# Fitting a nanobody to a DUF4440 domain-containing protein

How can a binder cover a nonpolar patch while satisfying the charges and backbone groups around it? This site on a DUF4440 domain-containing protein mixes aliphatic and aromatic side chains with aspartate and arginine, which are costly to bury without a partner.

Target: MFGLGEGPFMNSERDRDAENEILEVERKFGEAMIRNDADAIGRFLSDDWIIIDPDGSVIDRSRFLAVIKSGALKHEEMDSEDIRVRTYANTATVTAVTHSRTQYLGKEFTTHERATDVFAKQYGQWQCVLTHLTTLMKTT

Starting nanobody: QLQLVESGGGLVQAGGSMRLSCAASGSFIFYIMGWHRQAPGKQRELVAAIDALEIYYDDSVKGRFTISRDNTKNTVYLQMNSLKVEDTAVYYCARKRYGSDSYEYWGQGTQVTVSS

In silico complex, binder last:
């Protein structure tokens, strides 16, 4: 047997490191959302990022951040569970079940959603390139 | 289910004012609310629209009509001043999502008649 016993196992530490890095990015991204800090949120987003809300609306980066900055949308509480990370070289996906309490145009509402964030590593940084939200029905 | 209910139409003399209201029963984040009108023998046209950040007016009504929103009542208003006979139409409240090509939800309409 010639000298090649380190194949797939050489990648497992890098995979764990990438997963840990993505989880930390996702946590900080969520904290910026709860603070309603548009500048901080924007640093996690690629220039071409979009969010697709449960009603199918496609909102681009500039409009999303402007709505946050104006105070028209305010996240008051947000927590996540069932967080799943998958990494594929310079790409990653994060899915989570989120519960949030939010105000939009002065009206409070709550959401229960499965959120998907797609990340790409560009210039040494993980940036979110897509967020997709799906409404979950409450279980009894 | 989303419902749109218009109120405030009627008869008014030219040069007068009138305020239309549209109450929405449901909410969608990032939706666009629009007032449209259809005059006899003409196609329905967008008159004004509002979302959280931007307001649109058709050139025929700029400076005379004002669209506004009461966030606590989920209600959209159209204040119509300096009314002209040409403003006579059925006025419709409508709502669409961002990224949609068309308005998805429509009210029943309210008649506005401007007499000379």
């Amino acid at each position: 047997m010639f000298g090649l016993g380190e194949g797939p196992f050489m990648n497992s530490e890098r995979d764990r490191d990438a997963e840990n890095e993505i989880l930390e990015v996702e946590r900080k991204f969520g904290e910026a959302m709860i603070r309603n800090d548009a500048d901080a949120i924007g640093r996690f987003l690629s220039d071409d990022w979009i969010i697709i809300d449960p009603d199918g609306s496609v909102i681009d980066r500039s409009r999303f951040l402007a709505v946050i900055k104006s105070g028209a949308l305010k996240h008051e509480e947000m927590d996540s569970e069932d967080i799943r990370v998958r990494t594929y070289a310079n790409t990653a996906t994060v899915t989570a079940v989120t519960h949030s309490r939010t105000q939009y145009l002065g009206k409070e509402f709550t959401t229960h959603e499965r959120a998907t964030d797609v990340f790409a590593k560009q210039y040494g940084q993980w940036q979110c390139v897509l967020t997709h939200l799906t409404t979950l029905m409450k279980t009894t | 289910q989303l419902q749109l209910v218009e109120s405030g139409g009627g008869l008014v003399q030219a040069g007068g004012s009138m305020r239309l209201s549209c109450a929405a029963s449901g909410s969608f984040i990032f939706y666009i609310m629009g007032w449209h009108r259809q005059a006899p023998g003409k196609q329905r046209e967008l008159v004004a629209a509002i979302d959280a950040l931007e307001i649109y007016y058709d050139d025929s009504v700029k400076g005379r009509f004002t669209i506004s929103r009461d966030n606590t009542k989920n209600t959209v208003y159209l204040q119509m001043n300096s009314l002209k006979v040409e403003d006579t139409a059925v006025y419709y409240c409508a709502r669409k999502r961002y990224g949609s090509d068309s308005y998805e939800y429509w009210g029943q309409g309210t008649q506005v008649t401007v007499s000379s």

Numbering is sequential along each chain, without an antibody scheme. The structures and effects described here are all computed, and none is measured. Each variant is built on the reference, the best design so far, which is initially the starting nanobody.

## A52G and R97I

What happens when CDR2 loses a methyl group and CDR3 an arginine? The pair is predicted to impair binding and is dropped. In the reference, binder A52 rests against target Y104, while binder R97 hydrogen-bonds to the backbone of target D55. Neither new side chain can do the same job, but the variant cannot be placed reliably on the target, so the cause is uncertain.

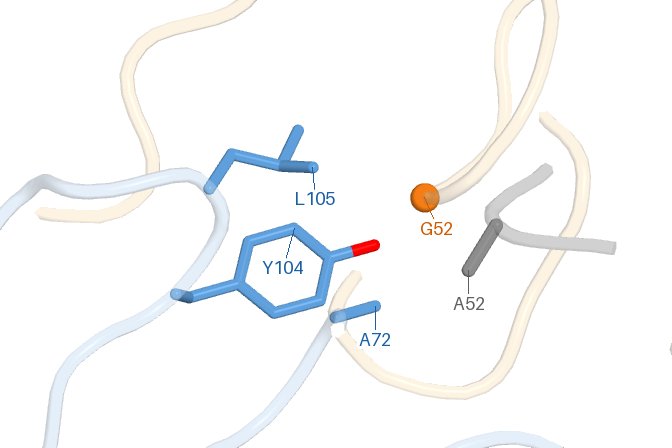
A52G near target A72, Y104 and L105, with the old side chain gray, the new one orange and target residues blue. Only one of the repeated predictions is pictured each time, with dashes for its possible hydrogen bonds; the text goes by what most predictions agree on, which may be fewer bonds.

## L53R and R97Y

Can arginine stand in for leucine, and tyrosine for arginine? This variant is inferior by the score, and the reference stays. Binder L53 normally lies against target R63, A66 and V67 on a helix. Arginine there might repel R63, and the other replacement removes the side chain that bonds to target D55. Without a dependable model of the complex, both explanations are conjecture.

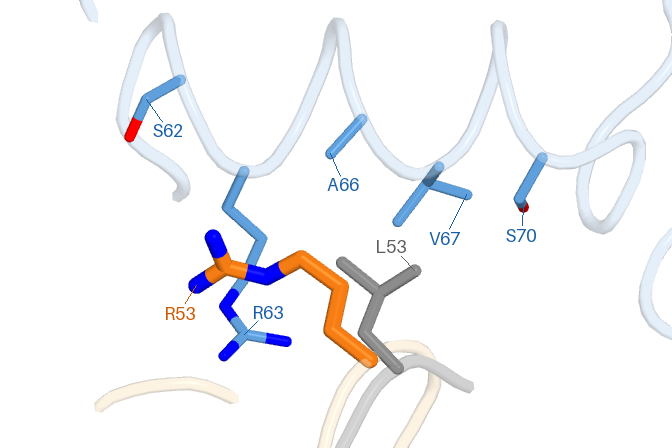
L53R, laid onto the earlier design's pose, with target R63, A66 and V67.

## F30L, E54R and R97E

What about a smaller hydrophobe combined with two charge reversals? Together they are expected to reduce affinity, and none is kept. In the reference, binder F30 sits among target I59, F64, V67 and L73, and binder E54 has no lasting contact. Leucine may underfill that patch, and glutamate at 97 may repel target D55, although no trustworthy binding geometry emerges to confirm either.

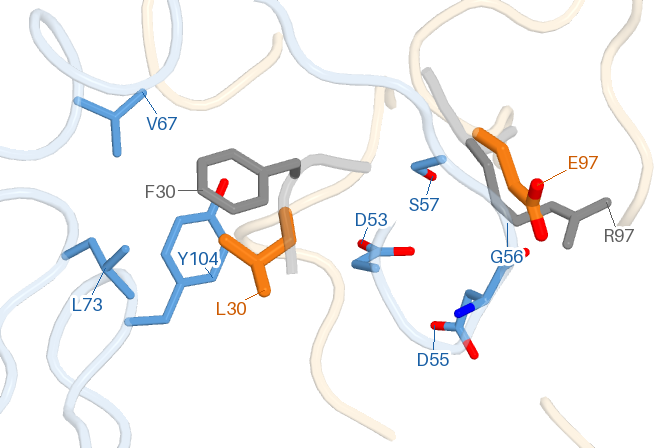
F30L and R97E, laid onto the earlier design's pose, with target D55, V67 and L73.

## Y31M

How does methionine compare with tyrosine at position 31? It is predicted to be beneficial, and this variant becomes the reference. Binder Y31 makes no consistent contact, whereas M31 leans on target D55. A slim, flexible side chain probably settles against this loop more easily than a rigid ring.

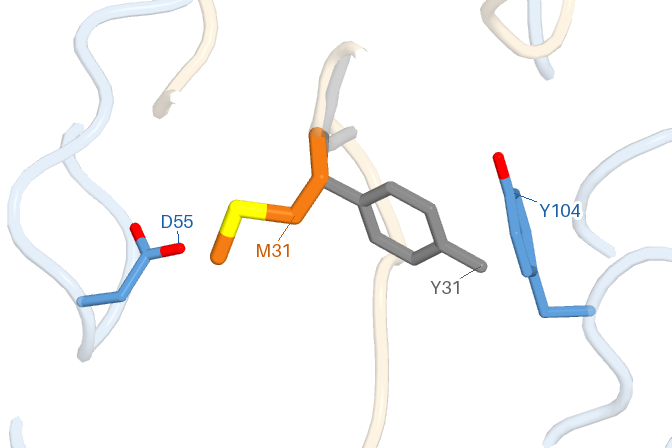
Y31M beside target D55 and Y104.

## R95F, R97N and Y98E

Does a less positive CDR3 suit the site? The combination is predicted to be deleterious and is set aside. Binder position 95 loses a faint contact with target D55. N97 preserves the hydrogen bond to that residue's backbone but leaves target G56. E98 gains a salt bridge to target R63 and backbone hydrogen bonds to S57 and V58, while giving up I59. The new polar contacts may not repay the lost packing and the cost of shedding water.

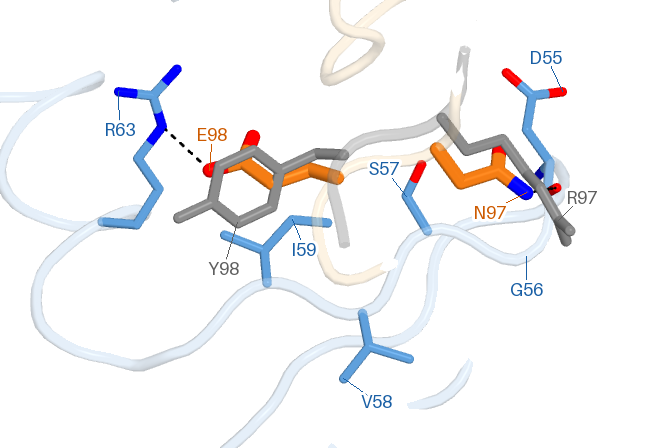
Y98E and R97N with target D55 through I59 and R63.

## M33D, Y98W and S100F

What do bulkier aromatics in CDR3 and an aspartate in CDR1 do? They are expected to enhance affinity, and all three carry forward. Binder W98 still covers target I59 and R63 and adds a main-chain hydrogen bond with V58. Binder F100 only grazes target G56, D33 has no regular partner, and F30 gains a backbone hydrogen bond to target Y104. Tryptophan is a plausible contributor, but its effect is not isolated.

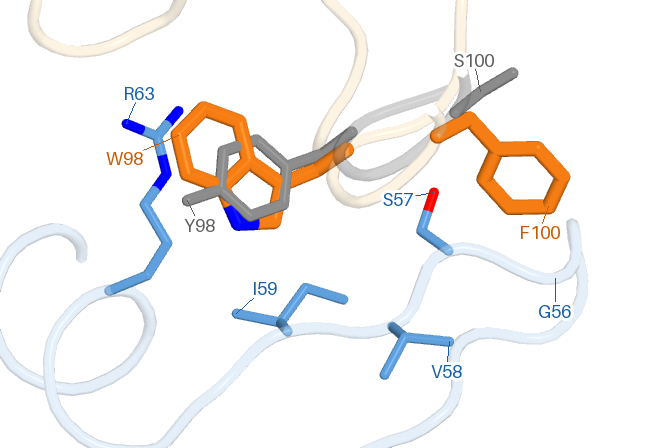
Y98W and S100F with target G56, V58, I59 and R63.

## F30V

Can valine do the work of phenylalanine at position 30? It is predicted to be severely damaging, so F30 stays. The ring reaches target I59, V67 and L73, whereas V30 touches only Y104 and loses the backbone hydrogen bond to it. Binder F100 settles onto target G56 and S57 without making up the difference. This single replacement suggests that the patch needs reach and area as well as hydrophobicity.

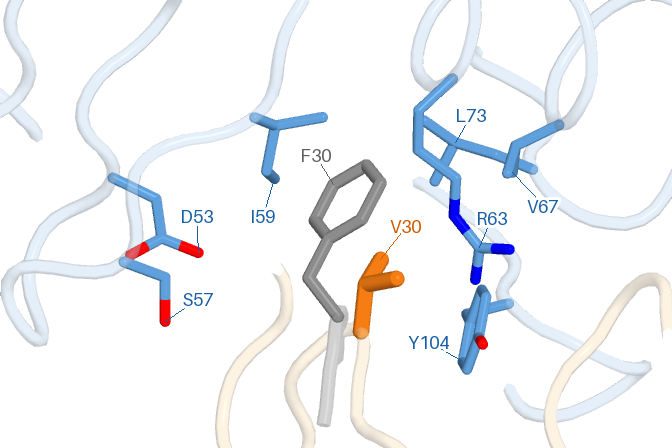
F30V among target I59, V67, L73 and Y104.

## S102G and Y103W

What follows from glycine and tryptophan farther along CDR3? The variant is superior by the score and takes over as the reference. Neither position holds a contact with the target before or after, so contacts do not explain the result. A change in the loop's preferred shape is one possibility.

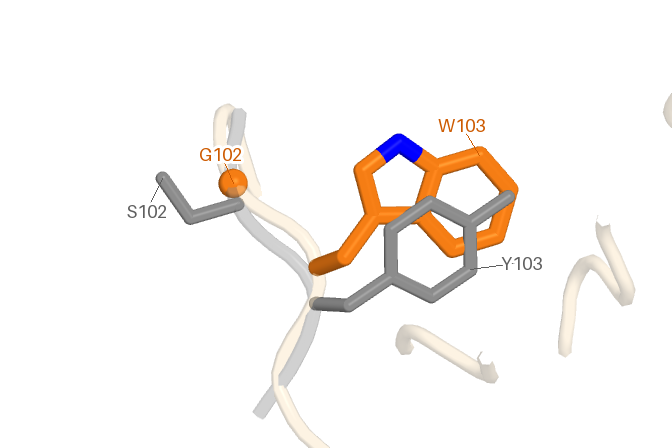
S102G and Y103W, with no target residue near enough to draw.

## L53I and G99A

Does it matter if one methyl group moves and another is added? The two replacements are predicted to impair binding and are discarded. Binder I53 retains target V67 but loses R63 and A66, perhaps because branching near the backbone fits the helix poorly. Binder A99 merely brushes target S57 and V58. Elsewhere, binder W98 loses its main-chain bond with target V58, and binder F30 leaves target D53. Either replacement could be responsible.

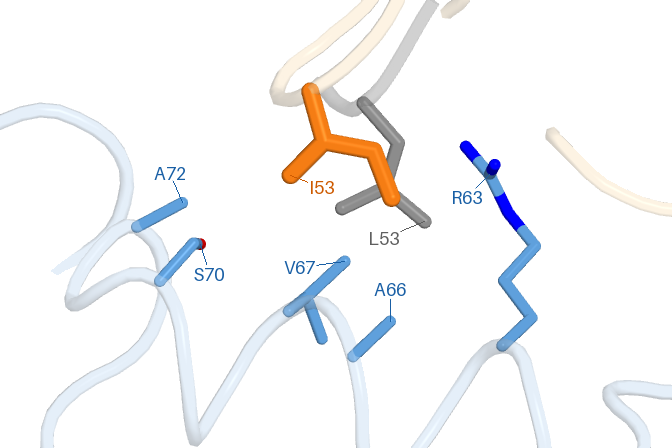
L53I facing target R63, A66 and V67.

## I29W, M31V and L53Y

How does the site receive two added aromatics and a valine? Affinity is expected to fall sharply, and the reference is unchanged. Binder W29 adds target L73 and T102 to the Y104 and F109 that isoleucine already meets. However, V31 loses methionine's light contact with target D55 and Y104, and Y53 loses target R63. Touching more residues at one position evidently does not guarantee a better overall fit.

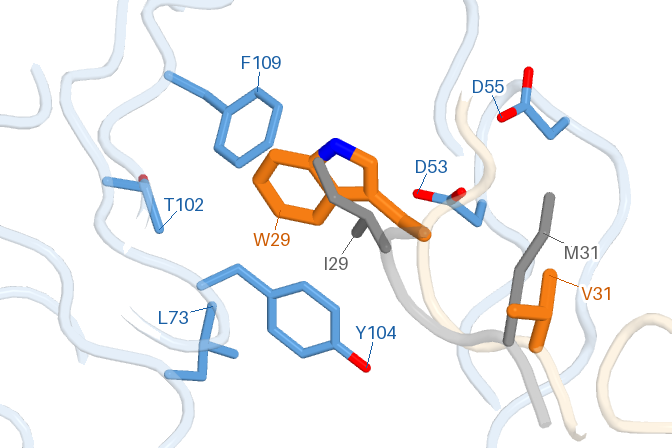
I29W and M31V with target D55, L73, T102, Y104 and F109.

## F100S and E104D

What if serine returns to position 100 and binder E104 is shortened? This is predicted to be advantageous, and both replacements are retained. The ring only skims target G56 and S57, and neither new residue holds a contact. Elsewhere, binder F30 exchanges target D53 for F64, binder M31 packs against target D55, and binder W98 gains a backbone hydrogen bond to target S57. The benefit may therefore be indirect.

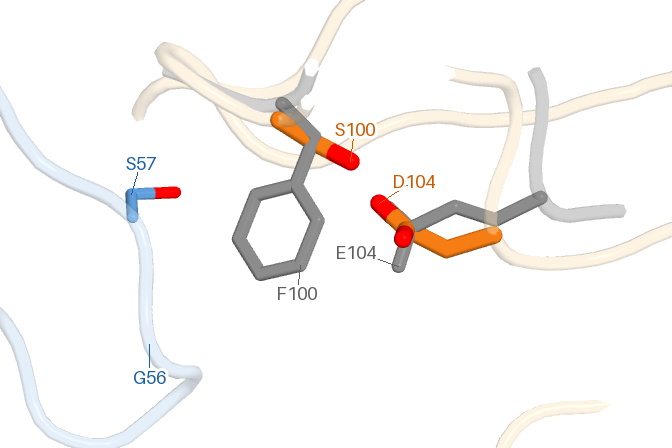
F100S and E104D with target G56 and S57.

## I29L and W98Y

Are these similar side chains interchangeable? The variant is inferior by the score, so I29 and W98 remain. Binder L29 still meets target Y104 and F109, and Y98 keeps the backbone bonds to target S57 and V58 and the packing on I59 and R63. The unchanged partners offer no explanation, though finer differences in shape may matter.

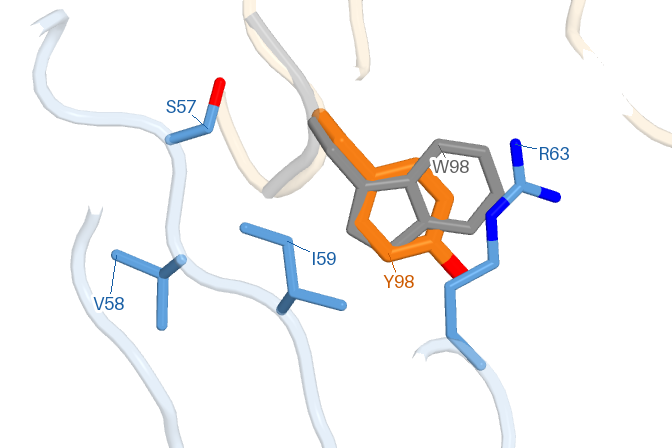
W98Y against target S57, V58, I59 and R63.

## F28P and S100F

What comes of proline in CDR1 and phenylalanine again at 100? The pair is predicted to be strongly deleterious and is not adopted. Binder F28 now spans target Y104, L105, K107 and F109, but proline reaches only Y104 and F109. Binder F100 takes up target G56, while R97 shifts its packing from G56 to D55. Lost coverage and a constrained backbone are plausible causes, though F100 may contribute.

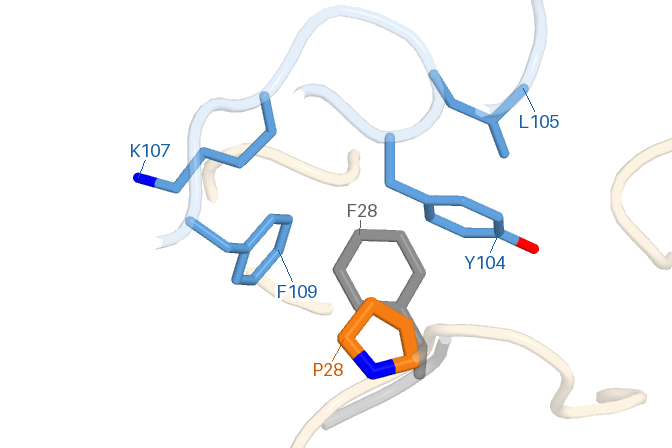
F28P beside target Y104, L105, K107 and F109.

## S27L and R97L

Can leucines take over two polar positions? They are expected to reduce affinity greatly, and neither is kept. Binder L97 touches target D55 but cannot donate the side-chain hydrogen bond to its backbone, and it leaves G56 and S57. Binder L27 trades a marginal contact with target D55 for marginal ones with Y104 and F109. It may crowd binder F28, which loses target L105, K107 and F109.

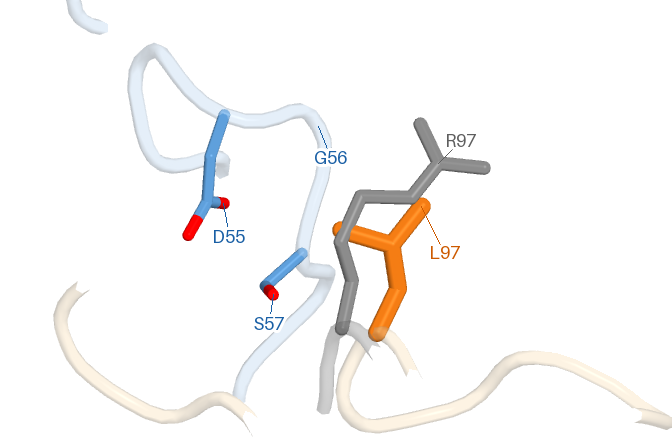
R97L next to target D55, G56 and S57.

## I32T

What does a hydroxyl group at position 32 do? Threonine is predicted to improve binding and enters the reference. Neither residue engages the target steadily. Nearby, binder F30 gains packing on target D53 and Y104 and a backbone hydrogen bond to S57, while releasing V67. Binder W98 loses its own bond to S57. The replacement seems to act by repositioning CDR1.

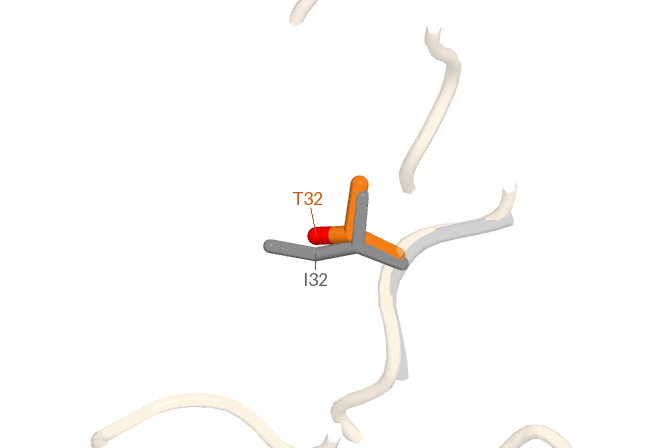
I32T, with no target residue close enough to show.

## G99F

How does a ring fare in place of glycine at 99? It is predicted to be damaging, and glycine stays. Binder G99 scarcely meets target V58, whereas F99 covers V58, I59 and D60. Yet binder S27 and F30 lose their hydrogen bonds to target D55 and S57, respectively, and binder F28 loses target F109. Since the alanine variant also fares worse, glycine's small size or flexibility may matter.

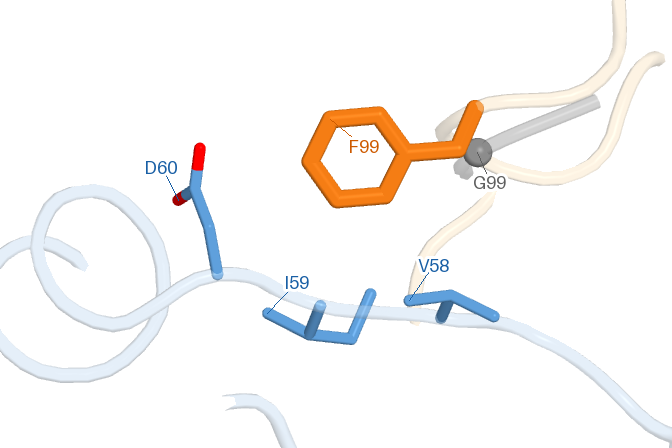
G99F with target V58, I59 and D60.

## What this target wants from a binder

The best design is the reference established by I32T, far superior to the start by the score. It carries Y31M, I32T, M33D, Y98W, S102G, Y103W and E104D, and its interface is predicted with confidence.

Final nanobody: QLQLVESGGGLVQAGGSMRLSCAASGSFIFMTDGWHRQAPGKQRELVAAIDALEIYYDDSVKGRFTISRDNTKNTVYLQMNSLKVEDTAVYYCARKRWGSDGWDYWGQGTQVTVSS

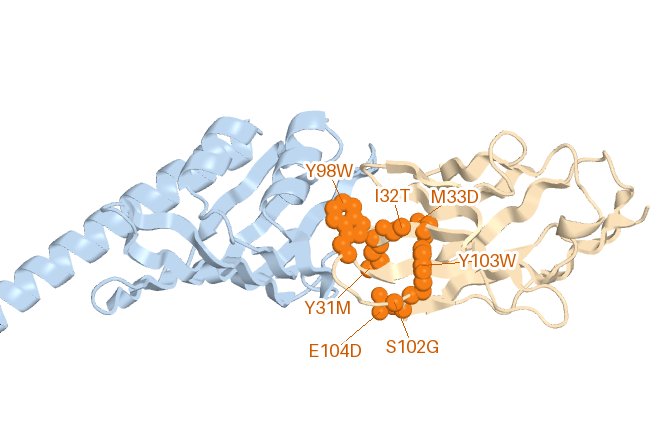
The final complex, with the target pale blue, the binder pale orange and side chains that differ from the start as orange spheres.

The predictions favor a hydrophobic face on CDR1. Binder F28 and I29 cover the region around target Y104 and F109, and flexible M31 rests on target D55. A large ring at binder position 30, the most clearly demonstrated need, reaches target I59, F64 and L73.

In CDR2, the favored design keeps leucine at 53 against the helix and acidic D51 paired with target R63. In CDR3, it has arginine at 97 bonding to the backbone of target D55, tryptophan at 98 over target I59, R63 and V67, and glycine at 99. Binder S27 and framework N71 add hydrogen bonds to target D55 and the L105 backbone, respectively. D51 and N71 are never varied, so their importance is untested.

The predictions disfavor shrinking F30 or enlarging G99. They also disfavor replacing F28, I29, L53 or R97, although that evidence comes from combined replacements. Added contacts can cost existing ones, while positions that do not touch the target, such as 32, can improve predicted binding.